# Nanobody replacements against a pentapeptide repeat protein

A glutamine sits on a loop of the target, a pentapeptide repeat-containing protein from Nitrospinaceae, and the starting nanobody gathers its CDR1 and CDR2 loops around it. Every structure and binding effect here is a computer prediction rather than a measurement.

Target sequence, possibly a single domain: MTVPGETQRQRAEANKSGLQKANLLGHDLRGADLEEADLSQANLRKSKLDGANLKRARLSGAALSTADLSGADLTGADLTQAELIGTRLQQARLCNATLHRATLSKADLTGADLTGADLSQVINLTCAQLASARVDKTTRLPDYIRLDWLTDTEFKCRDNKRRLDEP

Starting nanobody: QVQLQESGGGLVQAGGSLRLSCAASGSISSNNIMGWYRQAPGKQRELVAHSYTYGGAVYADSVKGRFTISRDNAKNTVYLQMNSLKPEDTAVYYCNAKVFRPGKPSENYWGQGTQVTVSS

That glutamine is Q91. The binder's CDR3 reaches toward target R30, D50 and S70. Numbering runs sequentially along each chain, without an antibody scheme. Each step is compared with the working design, the best so far.

## Step 1: Y54F and S106A

Q: What follows from Y54F in CDR2 and S106A in CDR3?

A: Computed binding goes down. Binder Y54 packs against target Q91, R93 and D113 and hydrogen-bonds to R93, while binder S106 hydrogen-bonds to target D50. Each replacement removes a hydroxyl, and the variant cannot be placed reliably. Either loss could matter.

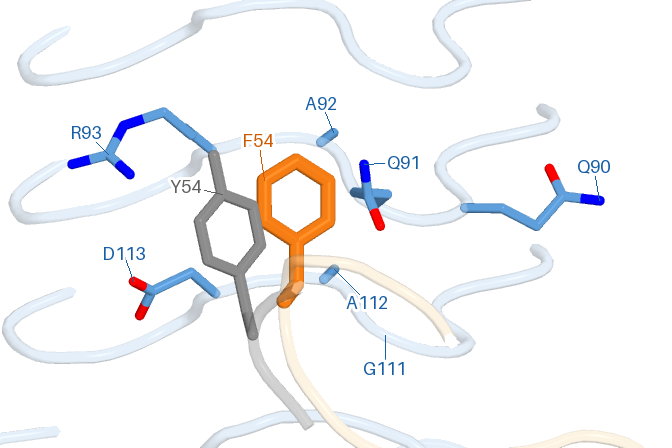
Y54F near target Q91, R93 and D113, with the old side chain gray, the new one orange and target residues blue. Only one of the repeated predictions is pictured each time, with dashes for its possible hydrogen bonds; some don't hold up in repeat predictions, and the text doesn't count them.

## Step 2: F100P and R101F

Q: How do F100P and R101F, both in CDR3, fare?

A: The calculation disfavors them. Binder F100 lies across target D50, G51, S70 and G71, whereas binder R101 only grazes target G31. No dependable pose emerges. Proline probably cannot cover the ring's footprint, though R101F may contribute too.

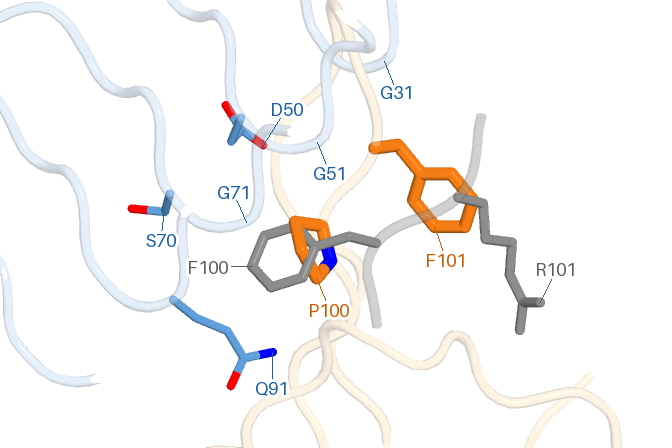
F100P and R101F near target G31, D50, S70 and G71.

## Step 3: G56K and K98R

Q: What happens with G56K in CDR2 and K98R in CDR3?

A: Computed binding goes up, and this becomes the working design. Binder K98 sits near the like-charged target R88. R98 keeps that neighbor but forms salt bridges with target D50 and D68, plausibly because its broad guanidinium group can span the acids. Binder K56 just brushes target T110, where glycine makes no steady contact.

Elsewhere, binder Y54 leaves target Q91 for G111 and R134, binder N31 loses its bond to target G71, and binder Y52 loses target G111. The salt bridges are the likeliest explanation, but neither replacement is tested alone.

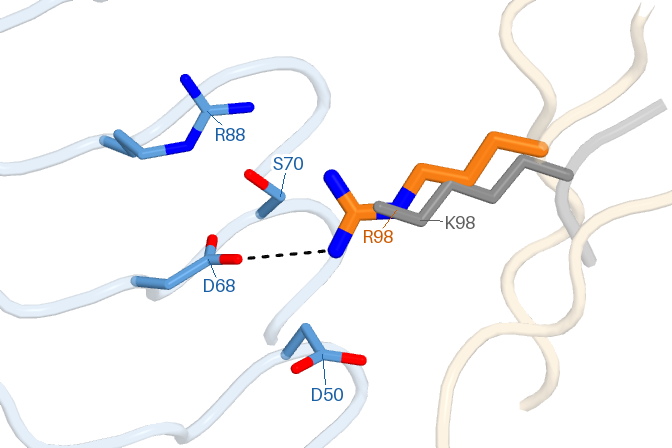
K98R near target D50, D68, S70 and R88.

## Step 4: N31Y and P102N

Q: What comes of N31Y in CDR1 and P102N in CDR3?

A: The pair is strongly disfavored by the calculation. Binder N31 hydrogen-bonds to target Q91, and binder P102 hardly meets target G51. The variant's placement is uncertain. A bulky ring may fit poorly where the small amide sits, although P102N could share the cost.

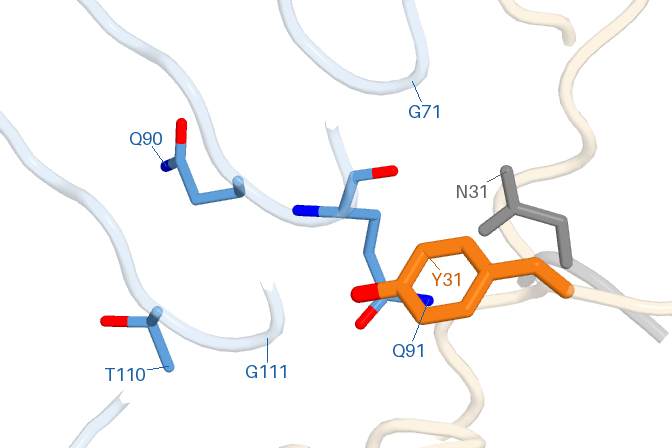
N31Y near target G71, Q90 and Q91.

## Step 5: Y52L and S106Y

Q: What do Y52L in CDR2 and S106Y in CDR3 do?

A: Computed binding drops sharply. Binder Y52 rests on target Q90, Q91 and T110, and binder S106 bonds to target D50 through both backbone and side chain. Leucine offers less flat surface, while tyrosine may crowd D50. Without a trustworthy pose, both remain guesses.

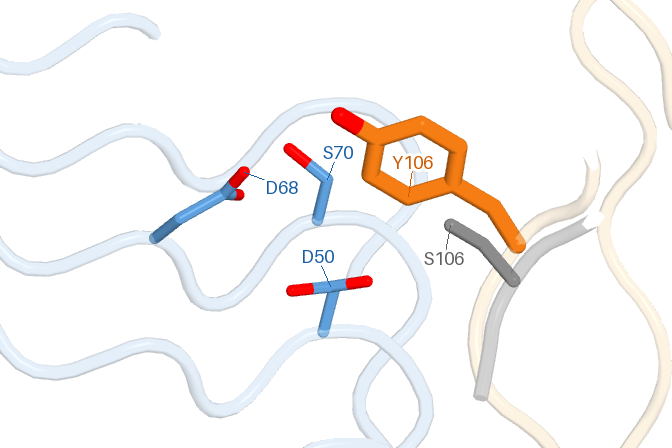
S106Y near target D50, D68 and S70.

## Step 6: I33Q

Q: How does I33Q in CDR1 affect the design?

A: It sends computed binding far down. Binder I33 packs against target Q91, and with glutamine there the model finds no convincing arrangement. As this is the only replacement, it suggests that a compact nonpolar side chain suits the spot better than a flexible polar one.

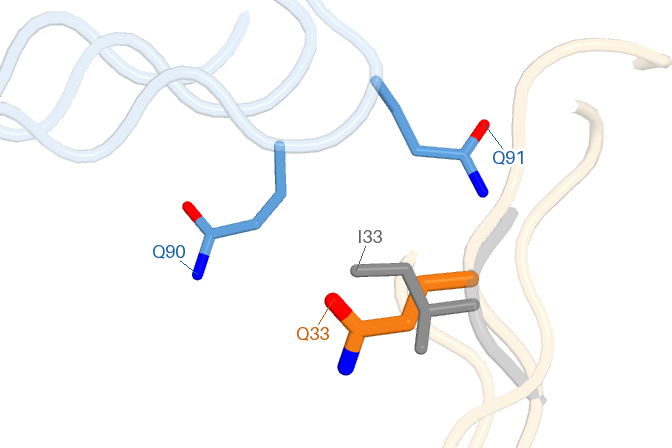
I33Q near target Q90 and Q91.

## Step 7: F100I

Q: What is the effect of F100I in CDR3?

A: The calculation heavily disfavors it. Binder F100 now covers target S70, G71 and Q91, and the isoleucine variant has no reliable pose. Hydrophobicity alone seems insufficient: glycine leaves backbone exposed, which a flat ring can probably cover better than a branched chain.

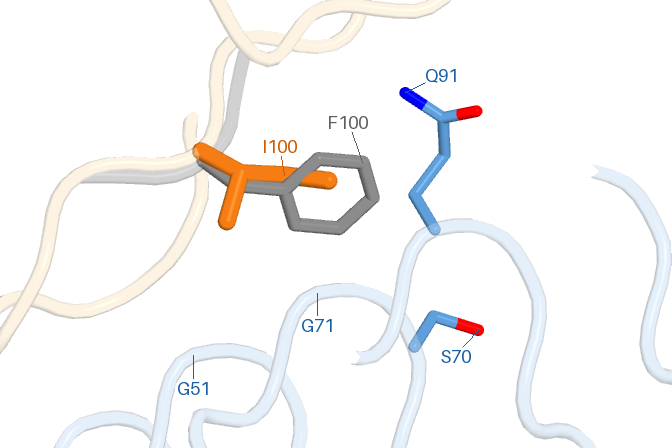
F100I near target S70, G71 and Q91.

## Step 8: F100S and P105V

Q: Where do F100S and P105V take CDR3?

A: Computed binding falls steeply. The replacements remove the binder's ring over target S70, G71 and Q91 and its proline against target R30. No clear pose results. Losing the ring could suffice, given step 7, so the cost of P105V is unknown.

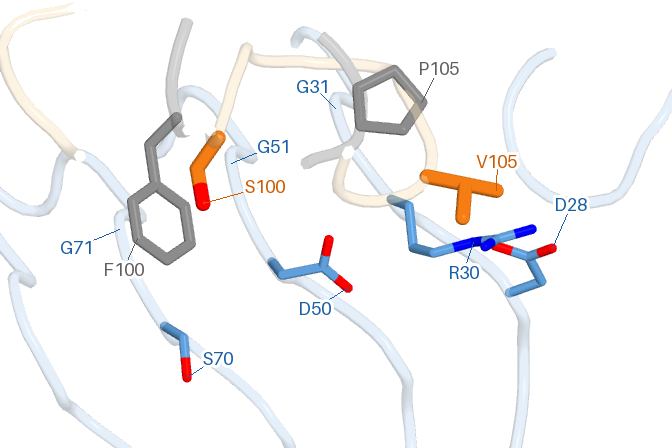
F100S and P105V near target R30, S70 and G71.

## Step 9: P102T

Q: What does P102T in CDR3 bring?

A: The calculation favors it, and it joins the working design. Binder P102 only skims target G51, whereas T102 packs against target N53. Threonine is small and partly polar, a reasonable neighbor for asparagine. The gain belongs to this replacement and may come from that contact or from a freer backbone.

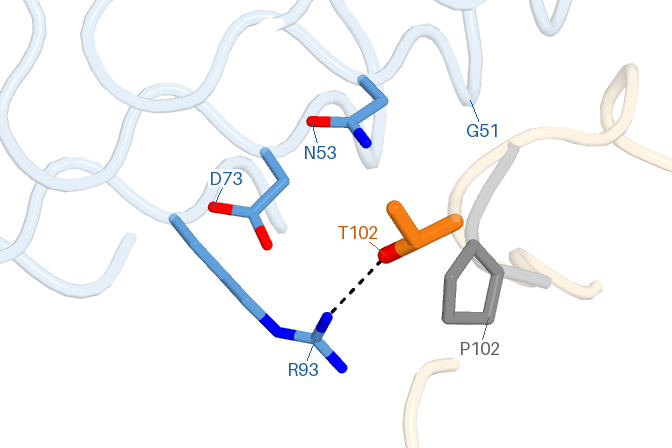
P102T near target G51 and N53.

## Step 10: F100I

Q: How does F100I fare with binder T102 present?

A: Computed binding again goes down by a large margin. Binder F100 still lies over target S70, G71 and Q91, and isoleucine again leaves the placement unresolved. The apparent need for the ring survives the nearby change.

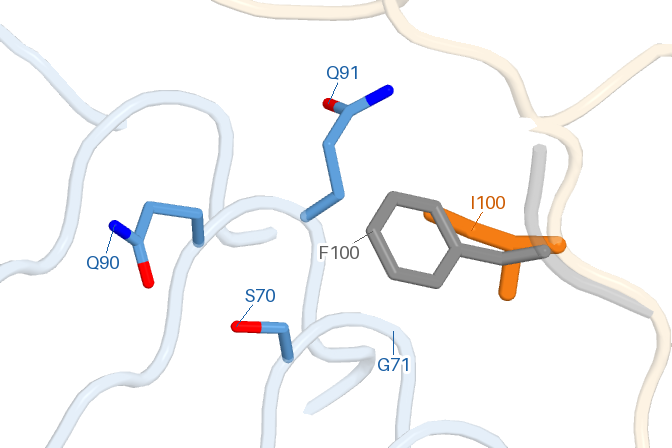
F100I near target S70, G71, Q90 and Q91.

## Step 11: G55R and R98F

Q: What results from G55R in CDR2 and R98F in CDR3?

A: They are strongly disfavored by the calculation. Binder R98 forms salt bridges with target D50 and D68 and hydrogen-bonds to S70, none of which a phenyl ring can do. Binder G55 lies at the edge of target A131 and S132, where arginine might not fit. With no credible pose, the causes cannot be separated.

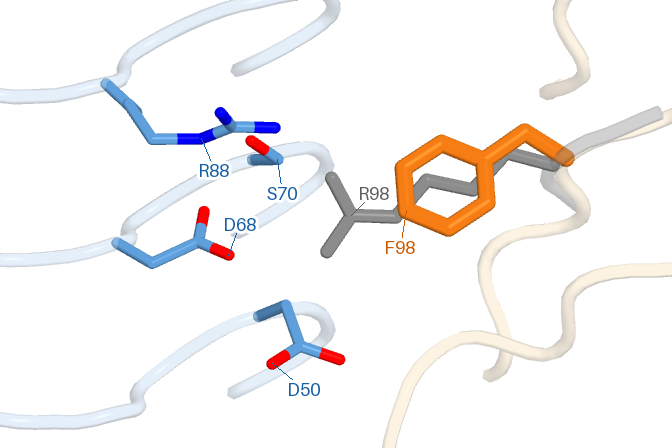
R98F near target D50, D68, S70 and R88.

## Step 12: N31L

Q: What does N31L in CDR1 do?

A: Computed binding goes down. Binder N31 hydrogen-bonds to the backbone and side chain of target Q91, while L31 merely packs there. Binder T53 also loses its backbone bond to Q91, and binder Y54 its packing on target D113. Leucine is similar in size, so the missing amide is the likely cause.

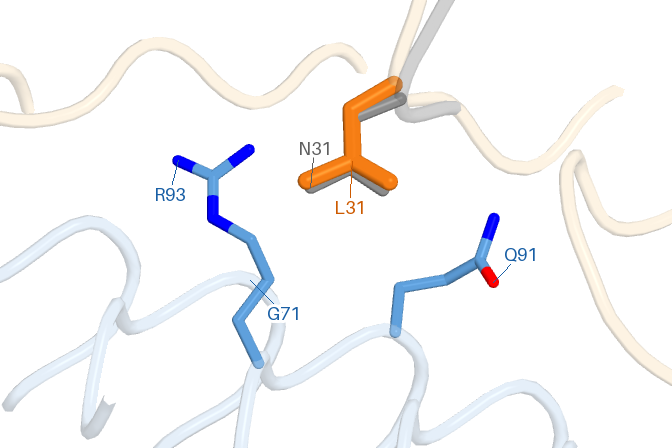
N31L near target G71, Q91 and R93.

## Step 13: N32E and G103Y

Q: How are N32E in CDR1 and G103Y in CDR3 received?

A: The calculation disfavors them by a wide margin. Binder N32 bonds through its backbone to target Q91, and binder G103 pairs backbone to backbone with target G51. The variant has no secure placement. Added charge or bulk could disturb these close approaches, even though side chains do not make the bonds.

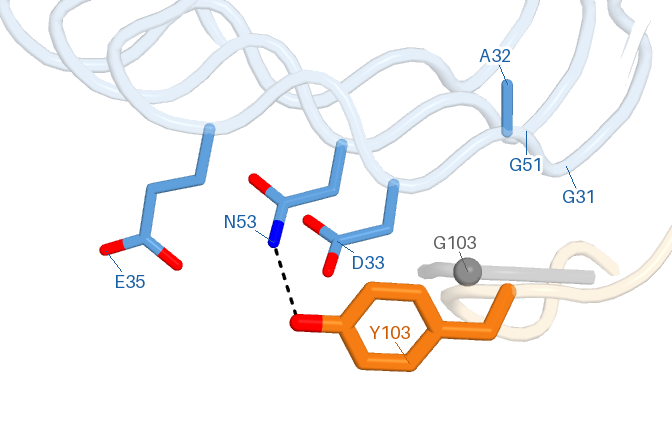
G103Y near target G31, G51 and N53.

## Step 14: Y52Q and Y54W

Q: What happens when CDR2 takes Y52Q and Y54W?

A: Computed binding goes down. Binder Q52 keeps the tyrosine's packing on target T110 and G111 but loses Q91. Binder W54 still packs on target G111, D113 and R134, adds A112, and trades a hydrogen bond to R134 for bonds to the G111 and A112 backbone.

Binder I33 gains target Q90, but binder T53 loses its backbone bond to Q91. The looser hold on Q91 may outweigh the new contacts.

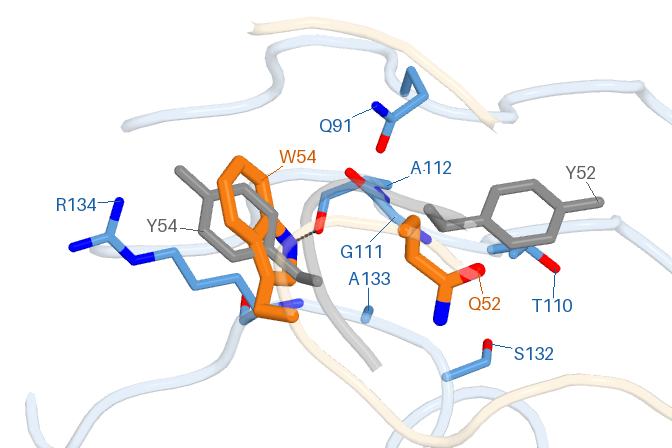
Y52Q and Y54W near target Q91, T110, G111 and R134.

## Step 15: I33S and G103S

Q: What do I33S in CDR1 and G103S in CDR3 produce?

A: Computed binding goes down markedly, and the pose becomes doubtful. Binder I33 packs on target Q91, and binder G103 bonds to the target G51 backbone. Another polar residue at 33 fits the pattern of step 6, but G103S may also count.

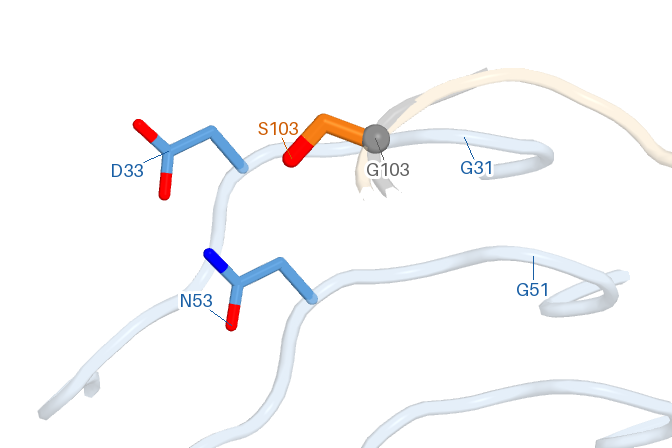
G103S near target G31, G51 and N53.

## Step 16: T53S and Y54F

Q: How does CDR2 fare with T53S and Y54F?

A: The calculation strongly favors the pair, which enters the working design. Binder S53 keeps threonine's backbone and side-chain bonds to target Q91. Binder F54 retains the packing on target G111, D113 and R134 but gives up the hydrogen bond to R134. Binder K56 now bonds to the target A131 backbone and packs on S132.

Trimming both side chains may let the loop settle closer, though neither earns the credit alone. Y54F also appears in step 1, so its partner replacement or its surroundings evidently matter.

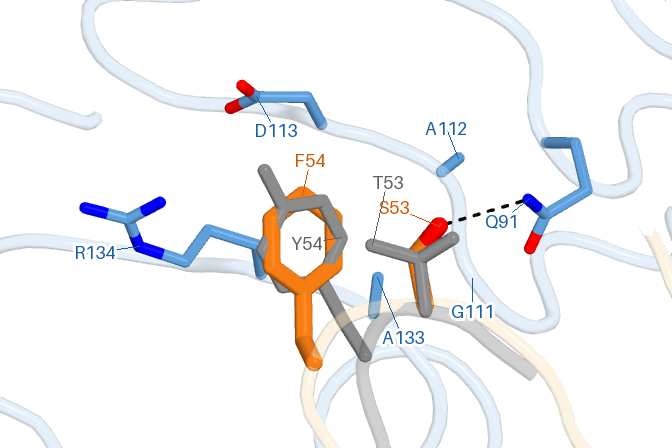
T53S and Y54F near target Q91, G111, D113 and R134.

## Step 17: F54Y and G103S

Q: What follows from F54Y in CDR2 and G103S in CDR3?

A: Computed binding falls a long way. Binder Y54 keeps target R134 but loses the G111 and D113 packing that F54 makes. Binder S103 preserves the backbone bond to target G51. The visible loss points toward the restored hydroxyl, although serine could carry a cost that contacts do not reveal.

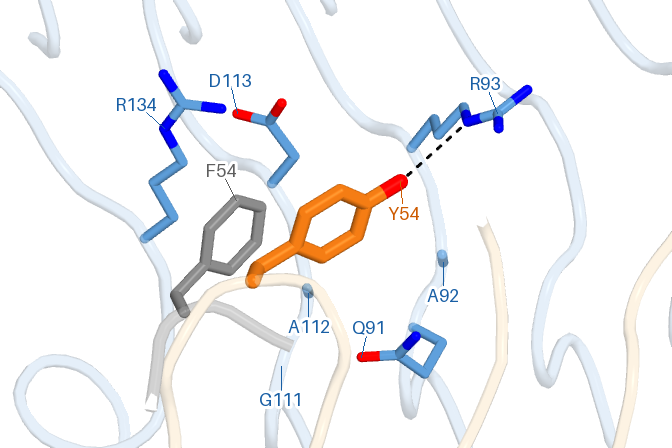
F54Y near target G111, D113 and R134.

## Step 18: K56R and T102P

Q: What comes of K56R in CDR2 and T102P in CDR3?

A: They are disfavored by the calculation. Binder R56 keeps lysine's contacts with target A131 and S132 and adds a bond to the A133 backbone. Binder P102 gives up threonine's packing on target N53 and only brushes G51. Undoing step 9 probably explains the decline, leaving arginine's own effect open.

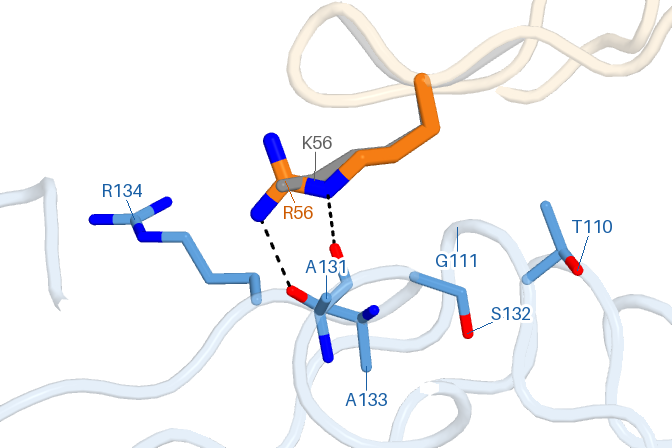
K56R near target A131, S132 and A133.

## What this target wants from a binder

The best design comes from step 16 and carries T53S, Y54F, G56K, K98R and P102T. Its computed binding is far above the start's, and its interface is predicted with confidence.

Final nanobody: QVQLQESGGGLVQAGGSLRLSCAASGSISSNNIMGWYRQAPGKQRELVAHSYSFGKAVYADSVKGRFTISRDNAKNTVYLQMNSLKPEDTAVYYCNARVFRTGKPSENYWGQGTQVTVSS

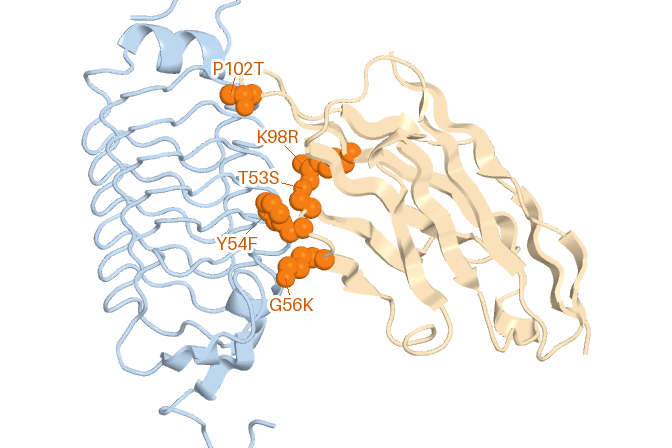
The final complex, with the target pale blue, the binder pale orange and the side chains that differ from the start as orange spheres.

Around target Q91, the predictions favor an amide at binder 31, a nonpolar side chain at 33, tyrosine at 52 and a small hydroxyl at 53, with the backbone of binder N32 adding a bond. They favor phenylalanine at binder 100 over target S70 and G71, and arginine at 98 facing target D50 and D68, with binder S106 also bonding to D50.

Toward the edges, the favored design sets F54 against target G111, D113 and R134, K56 against A131 and S132, and T102 against N53. It keeps binder G103 and P105 beside target G51 and R30.

The clearest replacements to avoid are leucine at binder 31, glutamine at 33 and isoleucine at 100, each disfavored on its own. Paired replacements also caution, less firmly, against removing the charge at 98, enlarging 103 or giving up Y52 or S106.